The site on the bacterial VapC45 PIN like domain-containing protein posed a problem of mixed chemistry. On this mostly helical surface, nonpolar alanine, proline and methionine lay among glutamine, lysine and aspartate. A binder had to cover the nonpolar groups while leaving their polar neighbours either a partner or access to water.

Target sequence: MKKLLFDENISQRLVEFVNRESRLVEMAHIRQRGWSGLPDNQWIPKATQQGFVIVTGDRNETTRGYTTADLKAMGARVILLGQFWDHLGRWERAKWLVNHIEAIVNLANGMPNGTVYLVNKRGKHRAL

Starting nanobody (VHH) sequence: EVQLVESGGGLVQAGGSLRLSCVASGISIRGSINAWYRQPPGNERDWVATIVLGFLNYADSVKGRFTVSRDNAKNTLYLQMNSLEPEDTATYYCWDSKGSIWGQGTLVTVSS

The predicted pose of the binder on its target:
């Protein structure tokens, strides 16, 4: 069973709505898990061990201290929403996620461990 | 000078075991993300196993057969491989996050 874990820069309320209404896979939020205060090198391997595919907005790697290579080496499966995400307002983020959640789930179902995909505004992906 | 050196590869029959070692020099692996990868002949390098903090994570294809471990005093990463199958044939590489570096690889050949 594939399941998704959403990071802080995706609204918890939006994730709860999409999870409930779409009924595609289990979708959880880092806040629901009580993991919001944990360092990345703790919660990411933990999420990986529990079988999550992580969905998060694009990050400045230097600010977080972990590179794409580090994420891959943790064995994580990560779907990064590109920089477009930071430029969307709240309503546009909701519309985008609703419109693309099926594609995200399909992408997640095929992801090997140690894979990072970047997803653009049109919902297309490339491996990093 | 930072360096990782893998050893312990060789020819083994299906069902057999091998233990790979990766000795780090020039950097301490304590607290690093340490990983094993493998590259089967003619294919891309695939993630195999990771040790980070207290977490051990494994690719589905090796769960229950392979065990990653680390000896900080010897600055060495290990991969214990049991119940080997021909599909495990590959060059095995270790990786360390602090150095962002790979070893040169050690070849494992599993014959039927």
């Amino acid at each position: 069973m594939k399941k998704l874990l959403f990071d802080e820069n995706i609204s918890q309320r939006l994730v709860e709505f999409v999870n409930r209404e779409s009924r595609l896979v289990e979708m959880a939020h880092i806040r629901q898990r009580g993991w919001s205060g944990l360092p990345d090198n703790q919660w990411i391997p933990k999420a990986t061990q529990q079988g999550f595919v992580i969905v998060t907005g694009d990050r400045n790697e230097t600010t977080r201290g972990y590179t794409t290579a580090d994420l891959k080496a943790m064995g994580a499966r990560v779907i990064l929403l590109g920089q477009f995400w930071d430029h969307l307002g709240r309503w546009e983020r909701a519309k985008w996620l609703v419109n693309h959640i099926e594609a995200i789930v399909n992408l997640a179902n095929g992801m090997p461990n140690g894979t990072v995909y970047l997803v653009n505004k049109r919902g297309k992906h490339r491996a990093l | 000078e930072v360096q990782l050196v893998e050893s312990g590869g060789g020819l083994v029959q299906a069902g057999g075991s091998l233990r790979l070692s990766c000795v780090a020099s020039g950097i301490s692996i304590r607290g690093s993300i340490n990983a094993w990868y493998r590259q089967p002949p003619g294919n891309e390098r695939d993630w195999v196993a990771t040790i980070v903090l207290g977490f051990l994570n494994y690719a589905d294809s090796v769960k229950g057969r392979f065990t990653v471990s680390r000896d900080n005093a010897k600055n060495t990463l290990y991969l214990q491989m049991n119940s080997l199958e021909p599909e495990d044939t590959a060059t095995y590489y270790c990786w360390d996050s602090k150095g962002s570096i790979w070893g040169q690889g050690t070849l494992v050949t599993v014959s039927s």

Residues were numbered sequentially along each chain, without an antibody numbering scheme. All structures and outcomes were computed predictions, and none was confirmed by experiment.

In the starting model, the binder's CDR2 lay along the target helix running from Asn41 to Gln49. Residues from all three CDRs and the framework's Trp47 gathered around another target helix, near Ala73. A script chose the substitutions, applying each step to the best design so far.

## Step 1: N57V

With N57V, the complex was predicted to be far looser than with the starting design. Asn57 in CDR2 had hydrogen-bonded to the target backbone at Pro45 and Gln49 and rested against Thr48 and Gln49. Valine's side chain cannot form such bonds, which may have mattered in this background, although the variant gave no reliable pose to inspect.

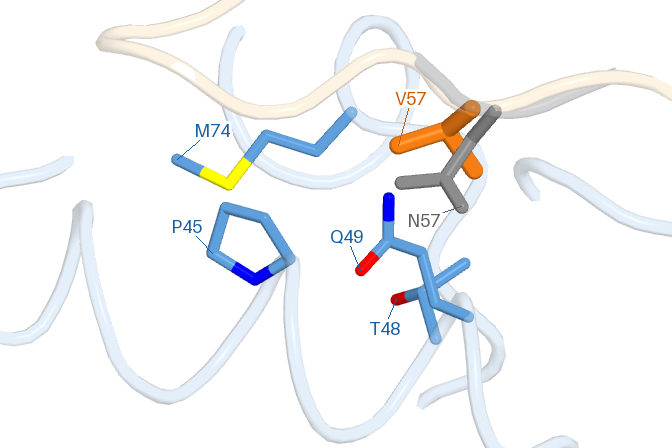
N57V is shown with the old side chain in gray, the new one in orange, and target Pro45, Thr48, Gln49 and Met74 in blue. Dashes in these pictures mark polar contacts in a single prediction; the discussion ignores those that don't recur across predictions.

## Step 2: I33V

Under I33V, predicted binding was much worse. Ile33 in CDR1 had nestled against target Tyr66, Asp70, Ala73 and Met74, whereas the valine variant could not be placed with confidence. Valine is only a methylene smaller, so this patch seemed to need isoleucine's full reach.

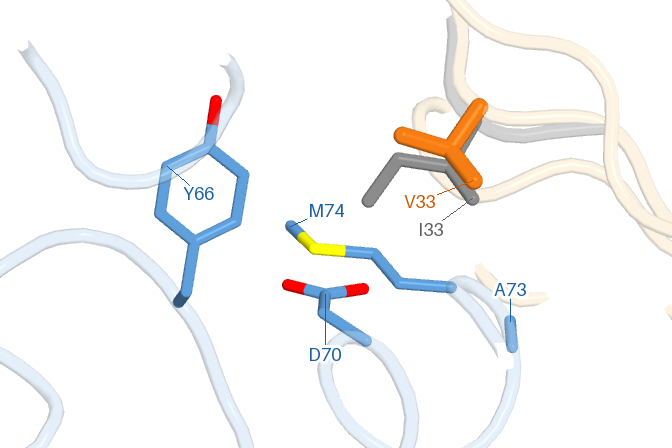
I33V is overlaid on the earlier pose, beside target Tyr66, Asp70, Ala73 and Met74.

## Step 3: I33R, V52L, L56Y, S97N

Introducing I33R, V52L, L56Y and S97N was expected to weaken binding sharply. In CDR2, Val52 had touched target Pro45, and the Leu56 backbone had hydrogen-bonded to target Gln49. Ser97 in CDR3 had grazed target Asp70. No dependable pose emerged. Putting a charge in place of the binder's nonpolar Ile33 was a plausible cause, but the effects could not be separated.

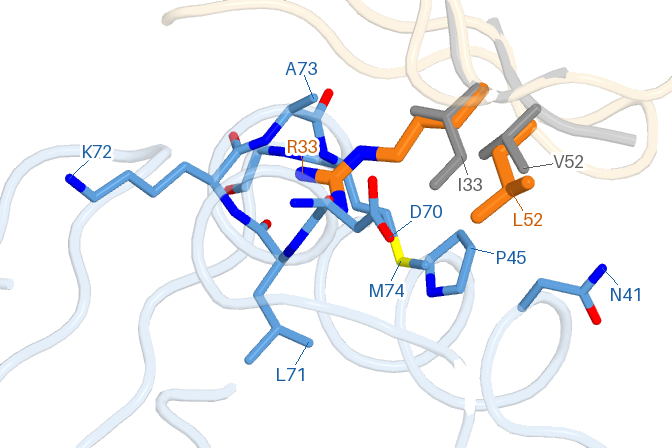
I33R and V52L are overlaid on the earlier pose, near target Asn41, Pro45 and Asp70 through Gly75.

## Step 4: T50L

The binder bearing T50L was predicted to form a much looser complex. Thr50 in CDR2 had contacted target Ala73 and Met74 and hydrogen-bonded to the Ala73 backbone. Leucine removed the hydroxyl and added bulk, either of which could explain why the binder no longer found a clear position.

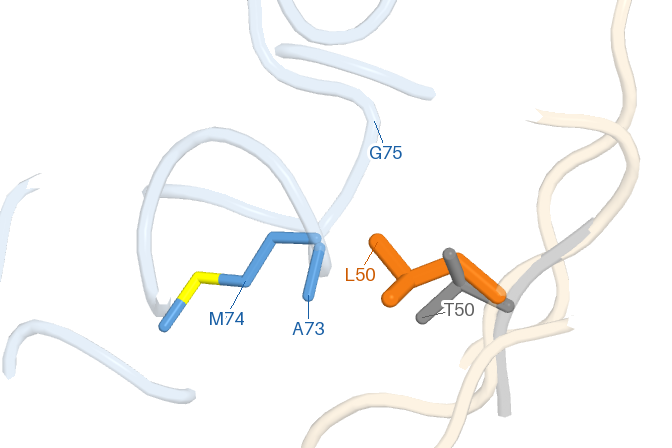
T50L is superimposed on the earlier pose, with target Ala73, Met74 and Gly75.

## Step 5: I33Y, N57V, W95E, S97D

Under I33Y, N57V, W95E and S97D, computed binding was far worse. Trp95 in CDR3 had covered target Ala69, Asp70 and Ala73, sharing that patch with the binder's Ile33. The new contacts were unresolved. Losing the indole ring and bringing carboxylates near target Asp70 both looked unfavorable, though no single substitution could be blamed.

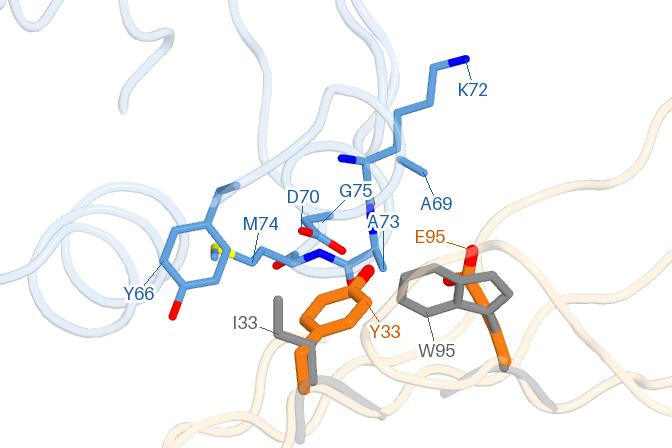
I33Y and W95E are overlaid on the earlier pose, with target residues including Tyr66, Ala69, Asp70 and Ala73.

## Step 6: F55E

Introducing F55E was predicted to weaken binding greatly. The ring of Phe55 in CDR2 had lain across target Gln42, Pro45 and Lys46. Glutamate could in principle pair with that lysine, but no trustworthy pose supported this. The patch appeared to prefer a broad nonpolar face to a complementary charge.

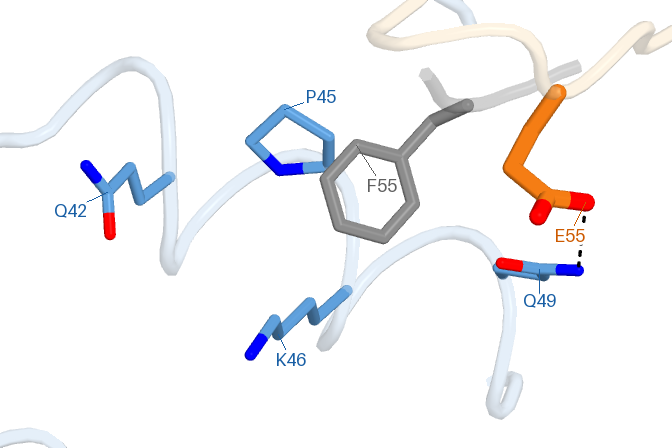
F55E is shown beside target Gln42, Pro45, Lys46 and Gln49.

## Step 7: N57Y

With N57Y, the modelled complex was far looser than the starting one, and its geometry was uncertain. Tyrosine's hydroxyl sits much farther out than asparagine's amide. It probably could not reproduce the bonds to the target backbone at Pro45 and Gln49, and the ring may have crowded that helix.

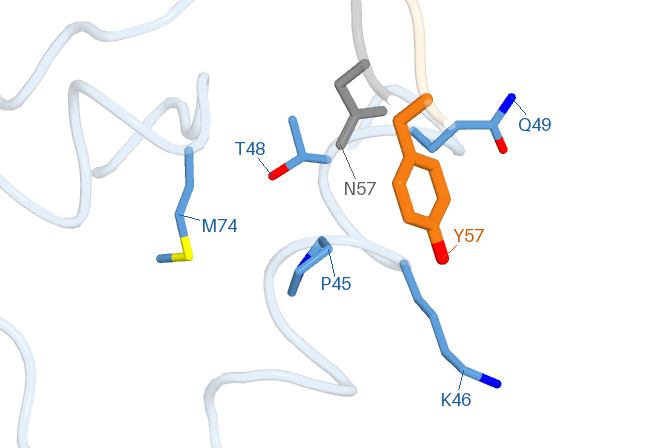
N57Y is shown with target Pro45, Lys46, Thr48, Gln49 and Met74.

## Step 8: A59Y

Under A59Y, predicted binding was much worse. Ala59 in CDR2 had only brushed target Asn113, too slight a contact to explain the loss. A rigid aromatic ring may have fitted poorly at this edge of the interface, but there was no reliable pose to confirm it.

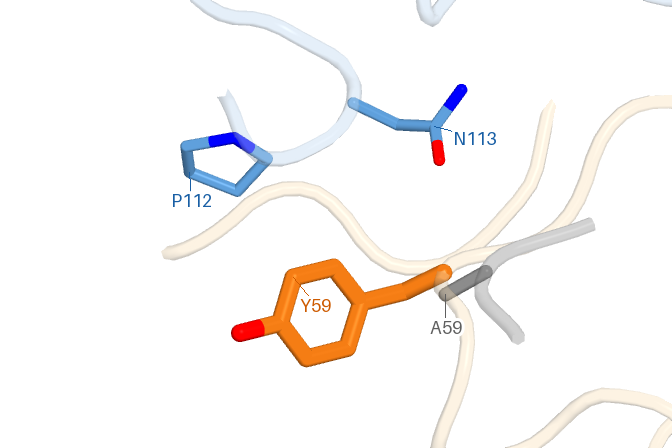
A59Y is shown near target Pro112 and Asn113.

## Step 9: N57F

Putting N57F into the binder was expected to weaken binding severely. Phenylalanine offered no substitute for the hydrogen bonds from the binder's Asn57 to the target backbone, and the variant's placement was unsettled. Together with N57Y, this suggested too little room for a ring beside target Thr48 and Gln49.

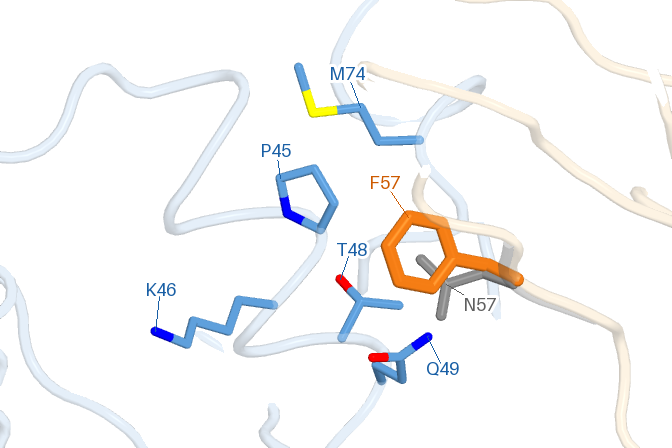
N57F is laid onto the earlier pose, with target Pro45, Lys46, Thr48, Gln49 and Met74.

## Step 10: I33F

The complex with the I33F binder was predicted to be far looser. No credible arrangement replaced isoleucine's contacts around target Tyr66 and Met74. Both a smaller and a larger hydrophobic residue had now fared poorly, so shape appeared to matter here alongside nonpolar character.

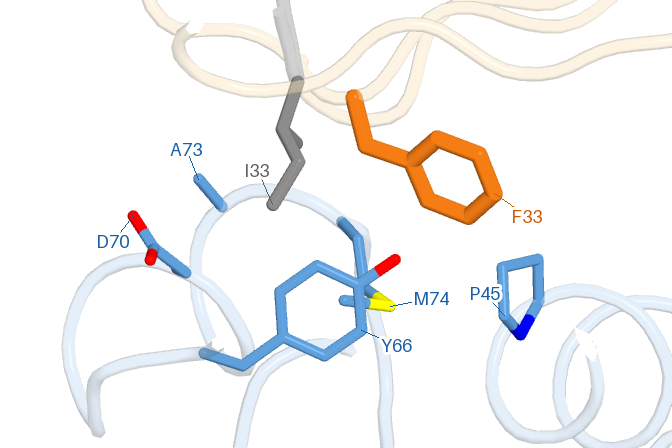
I33F is shown among target Pro45, Tyr66, Asp70, Ala73 and Met74.

## Step 11: F55S

Under F55S, modelled binding was far worse, with no well-defined pose. Serine was probably too short to cover target Gln42, Pro45 and Lys46 as phenylalanine had. Because serine is neutral, the result suggested that charge alone had not accounted for the loss with F55E.

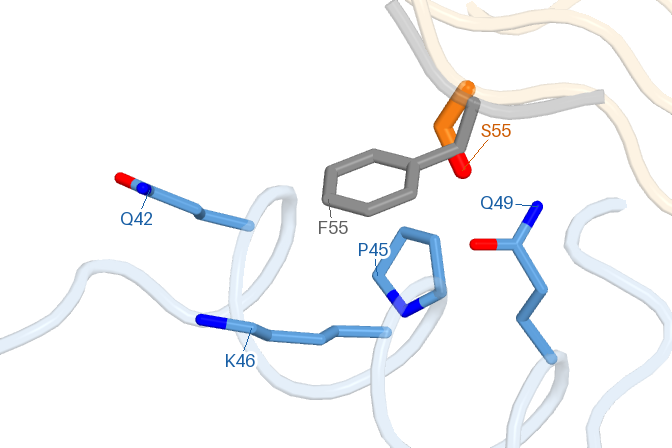
F55S is overlaid on the earlier pose, beside target Gln42, Pro45, Lys46 and Gln49.

## Step 12: F55N

Introducing F55N was predicted to weaken binding steeply, and the binder's position was again uncertain. Asparagine's amide is flat but polar, and was likely a poor replacement for a phenyl ring against target Pro45 and the carbon chains of Gln42 and Lys46. The starting design remained the best design so far.

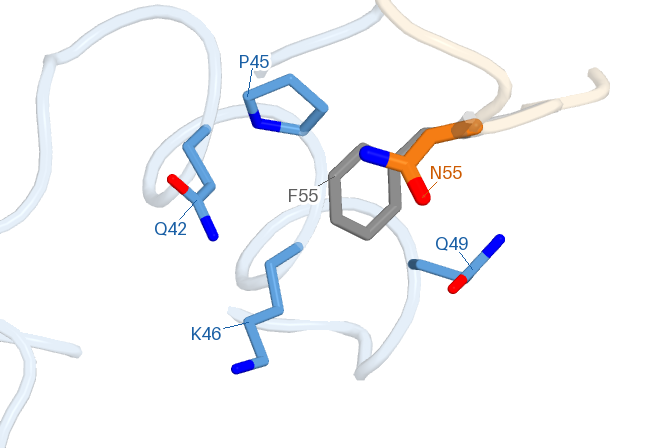
F55N is superimposed on the earlier pose, with target Gln42, Pro45, Lys46 and Gln49.

## Step 13: A59L

With A59L, the complex was predicted to be tighter than with the starting design. Alanine had skimmed target Asn113, while leucine made no persistent contact with the target, so the contacts did not explain the gain. Leucine may have settled against the binder itself in a way that tyrosine could not. A59L was carried forward.

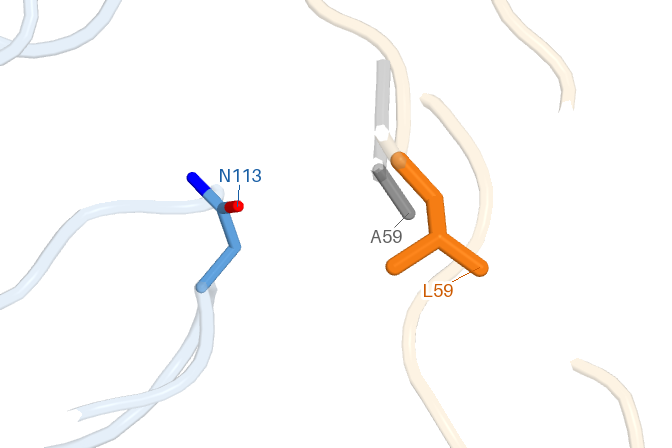
A59L is shown with target Asn113.

## Step 14: G54E

Under G54E, predicted binding was better than with A59L alone. Gly54 in CDR2 had made no lasting target contact, and glutamate only just reached target Gln42. That polar contact may have helped, or replacing flexible glycine may have steadied the loop next to the binder's Phe55. The best design so far now carried G54E and A59L.

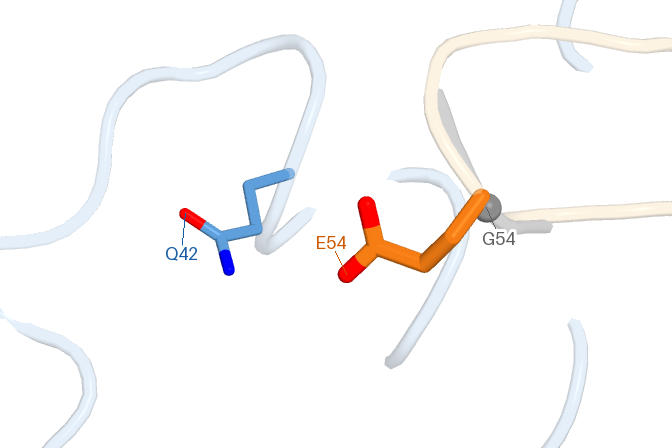
G54E is shown with target Gln42.

## Step 15: A35L, L53N, L56I, W95R

Adding A35L, L53N, L56I and W95R was expected to weaken binding greatly. The binder's Ala35 in CDR1 and Trp95 had both met target Ala73. In CDR2, Leu53 had leaned on target Asn41 and Gln42, and Leu56 had bonded through its backbone to target Gln49. The variant had no convincing pose. Extra bulk and charge near target Ala73 were possible causes, but neither was isolated. The set was dropped.

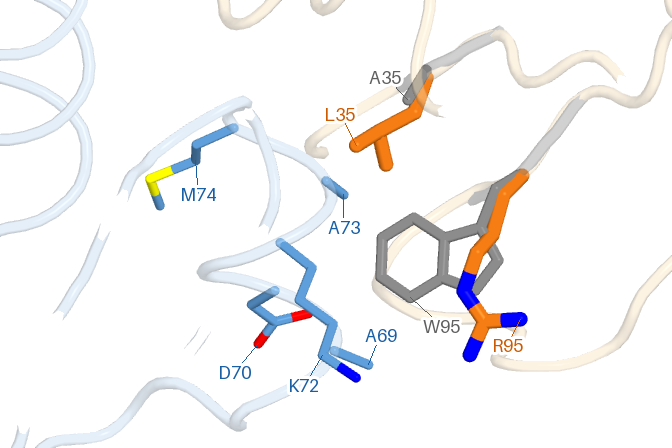
W95R and A35L are overlaid on the earlier pose, with target Ala69, Asp70, Lys72, Ala73 and Met74.

## Step 16: S97M

With S97M, the computed complex was far looser than with the best design so far. Serine had made only glancing contact with target Asp70, and methionine's contacts could not be established. A longer, nonpolar side chain may have been ill suited to the space beside that carboxylate. Serine was retained.

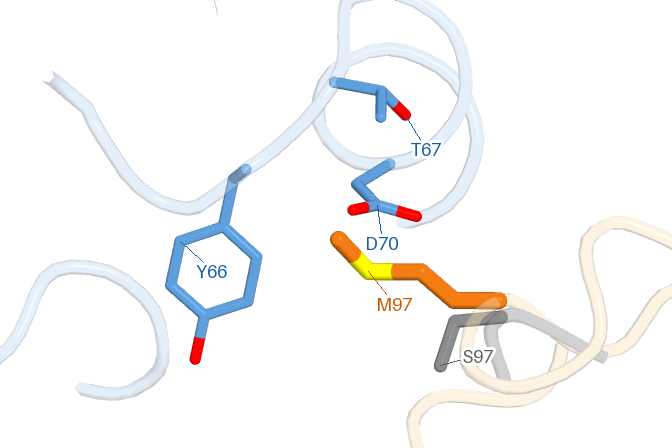
S97M is laid onto the earlier pose, near target Tyr66, Thr67 and Asp70.

## Step 17: N34V, A35P, L53S, N57V

Under N34V, A35P, L53S and N57V, predicted binding was better, and all four were kept. In CDR1, position 34 had no stable target contact before or after, and Pro35 met target Ala73 as alanine had. Ser53 exchanged leucine's packing against target Asn41 and Gln42 for a hydrogen bond to Gln42. Val57 gave up asparagine's hydrogen bonds to target Pro45 and Gln49 and lay against Pro45 and Thr48, whose carbon-rich surfaces suit a small branched side chain.

Other contacts shifted too. The binder's Val52 gained target Asn41 and Met74, and its Ser97 gained target Ala69. Its Ile33 no longer packed against target Asp70, nor its Trp47 against target Ala73, and its Tyr37 lost a hydrogen bond to the backbone of that alanine.

N57V alone had been strongly unfavorable in the starting design, so its effect appeared to depend on the surrounding sequence. The gain could not be assigned to any one substitution.

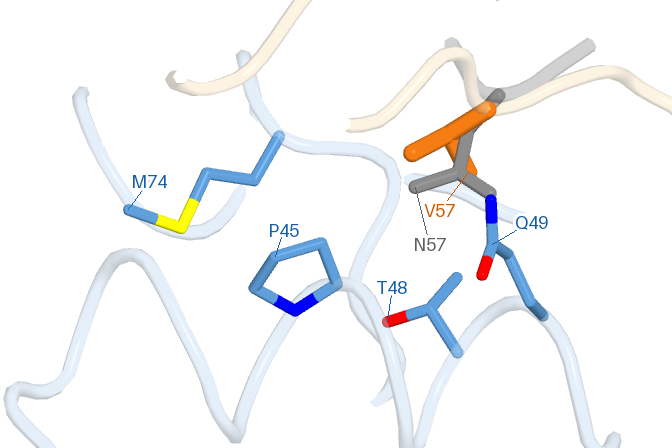
N57V is shown with target Pro45, Thr48, Gln49 and Met74.

## The resulting design

The design from step 17 was the best overall. It carried N34V, A35P, L53S, G54E, N57V and A59L, had a confidently modelled interface, and was predicted to bind far better than the start.

Final sequence: EVQLVESGGGLVQAGGSLRLSCVASGISIRGSIVPWYRQPPGNERDWVATIVSEFLVYLDSVKGRFTVSRDNAKNTLYLQMNSLEPEDTATYYCWDSKGSIWGQGTLVTVSS

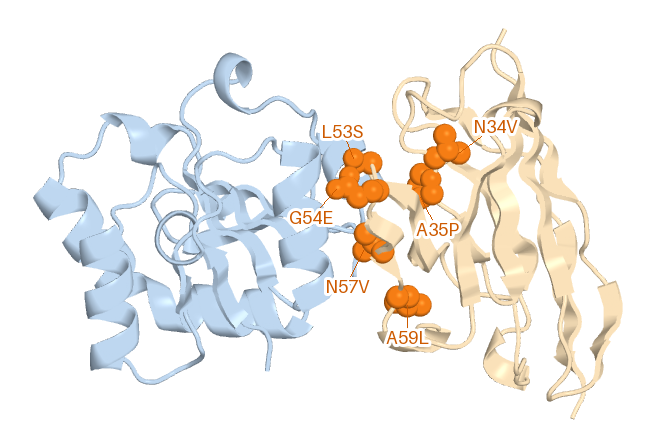
The whole final complex is shown with the target in pale blue, the binder in pale orange, and side chains that differ from the start as orange spheres.

## What the predictions favored

The predictions favored closely fitted nonpolar cover over target Ala69, Ala73 and Met74. The binder supplied it with isoleucine at 33, compact residues at 35 and 50, and tryptophans at 47 and 95, with Trp47 also hydrogen-bonding to the target backbone at Ala73. Around target Pro45, they favored the binder's Val52 and an aromatic ring at 55. Binder position 57 suited a compact side chain, either asparagine or, with the accompanying substitutions, valine.

Polar partners completed the final model. The binder's Ser53 and Glu54 hydrogen-bonded to target Gln42, and its Leu56 backbone bonded to target Gln49. Target Asp70 received a hydrogen bond from the binder's Ser97 and a salt bridge from its Lys98. Leucine was favored at binder position 59 despite making no lasting contact.

In the binder, the predictions argued against shrinking or enlarging Ile33, replacing Phe55 with a polar residue, placing aromatic rings at 57 or 59, and using leucine at 50 or methionine at 97. Charged replacements for Trp95 also looked unfavorable, although they were tried only alongside other substitutions.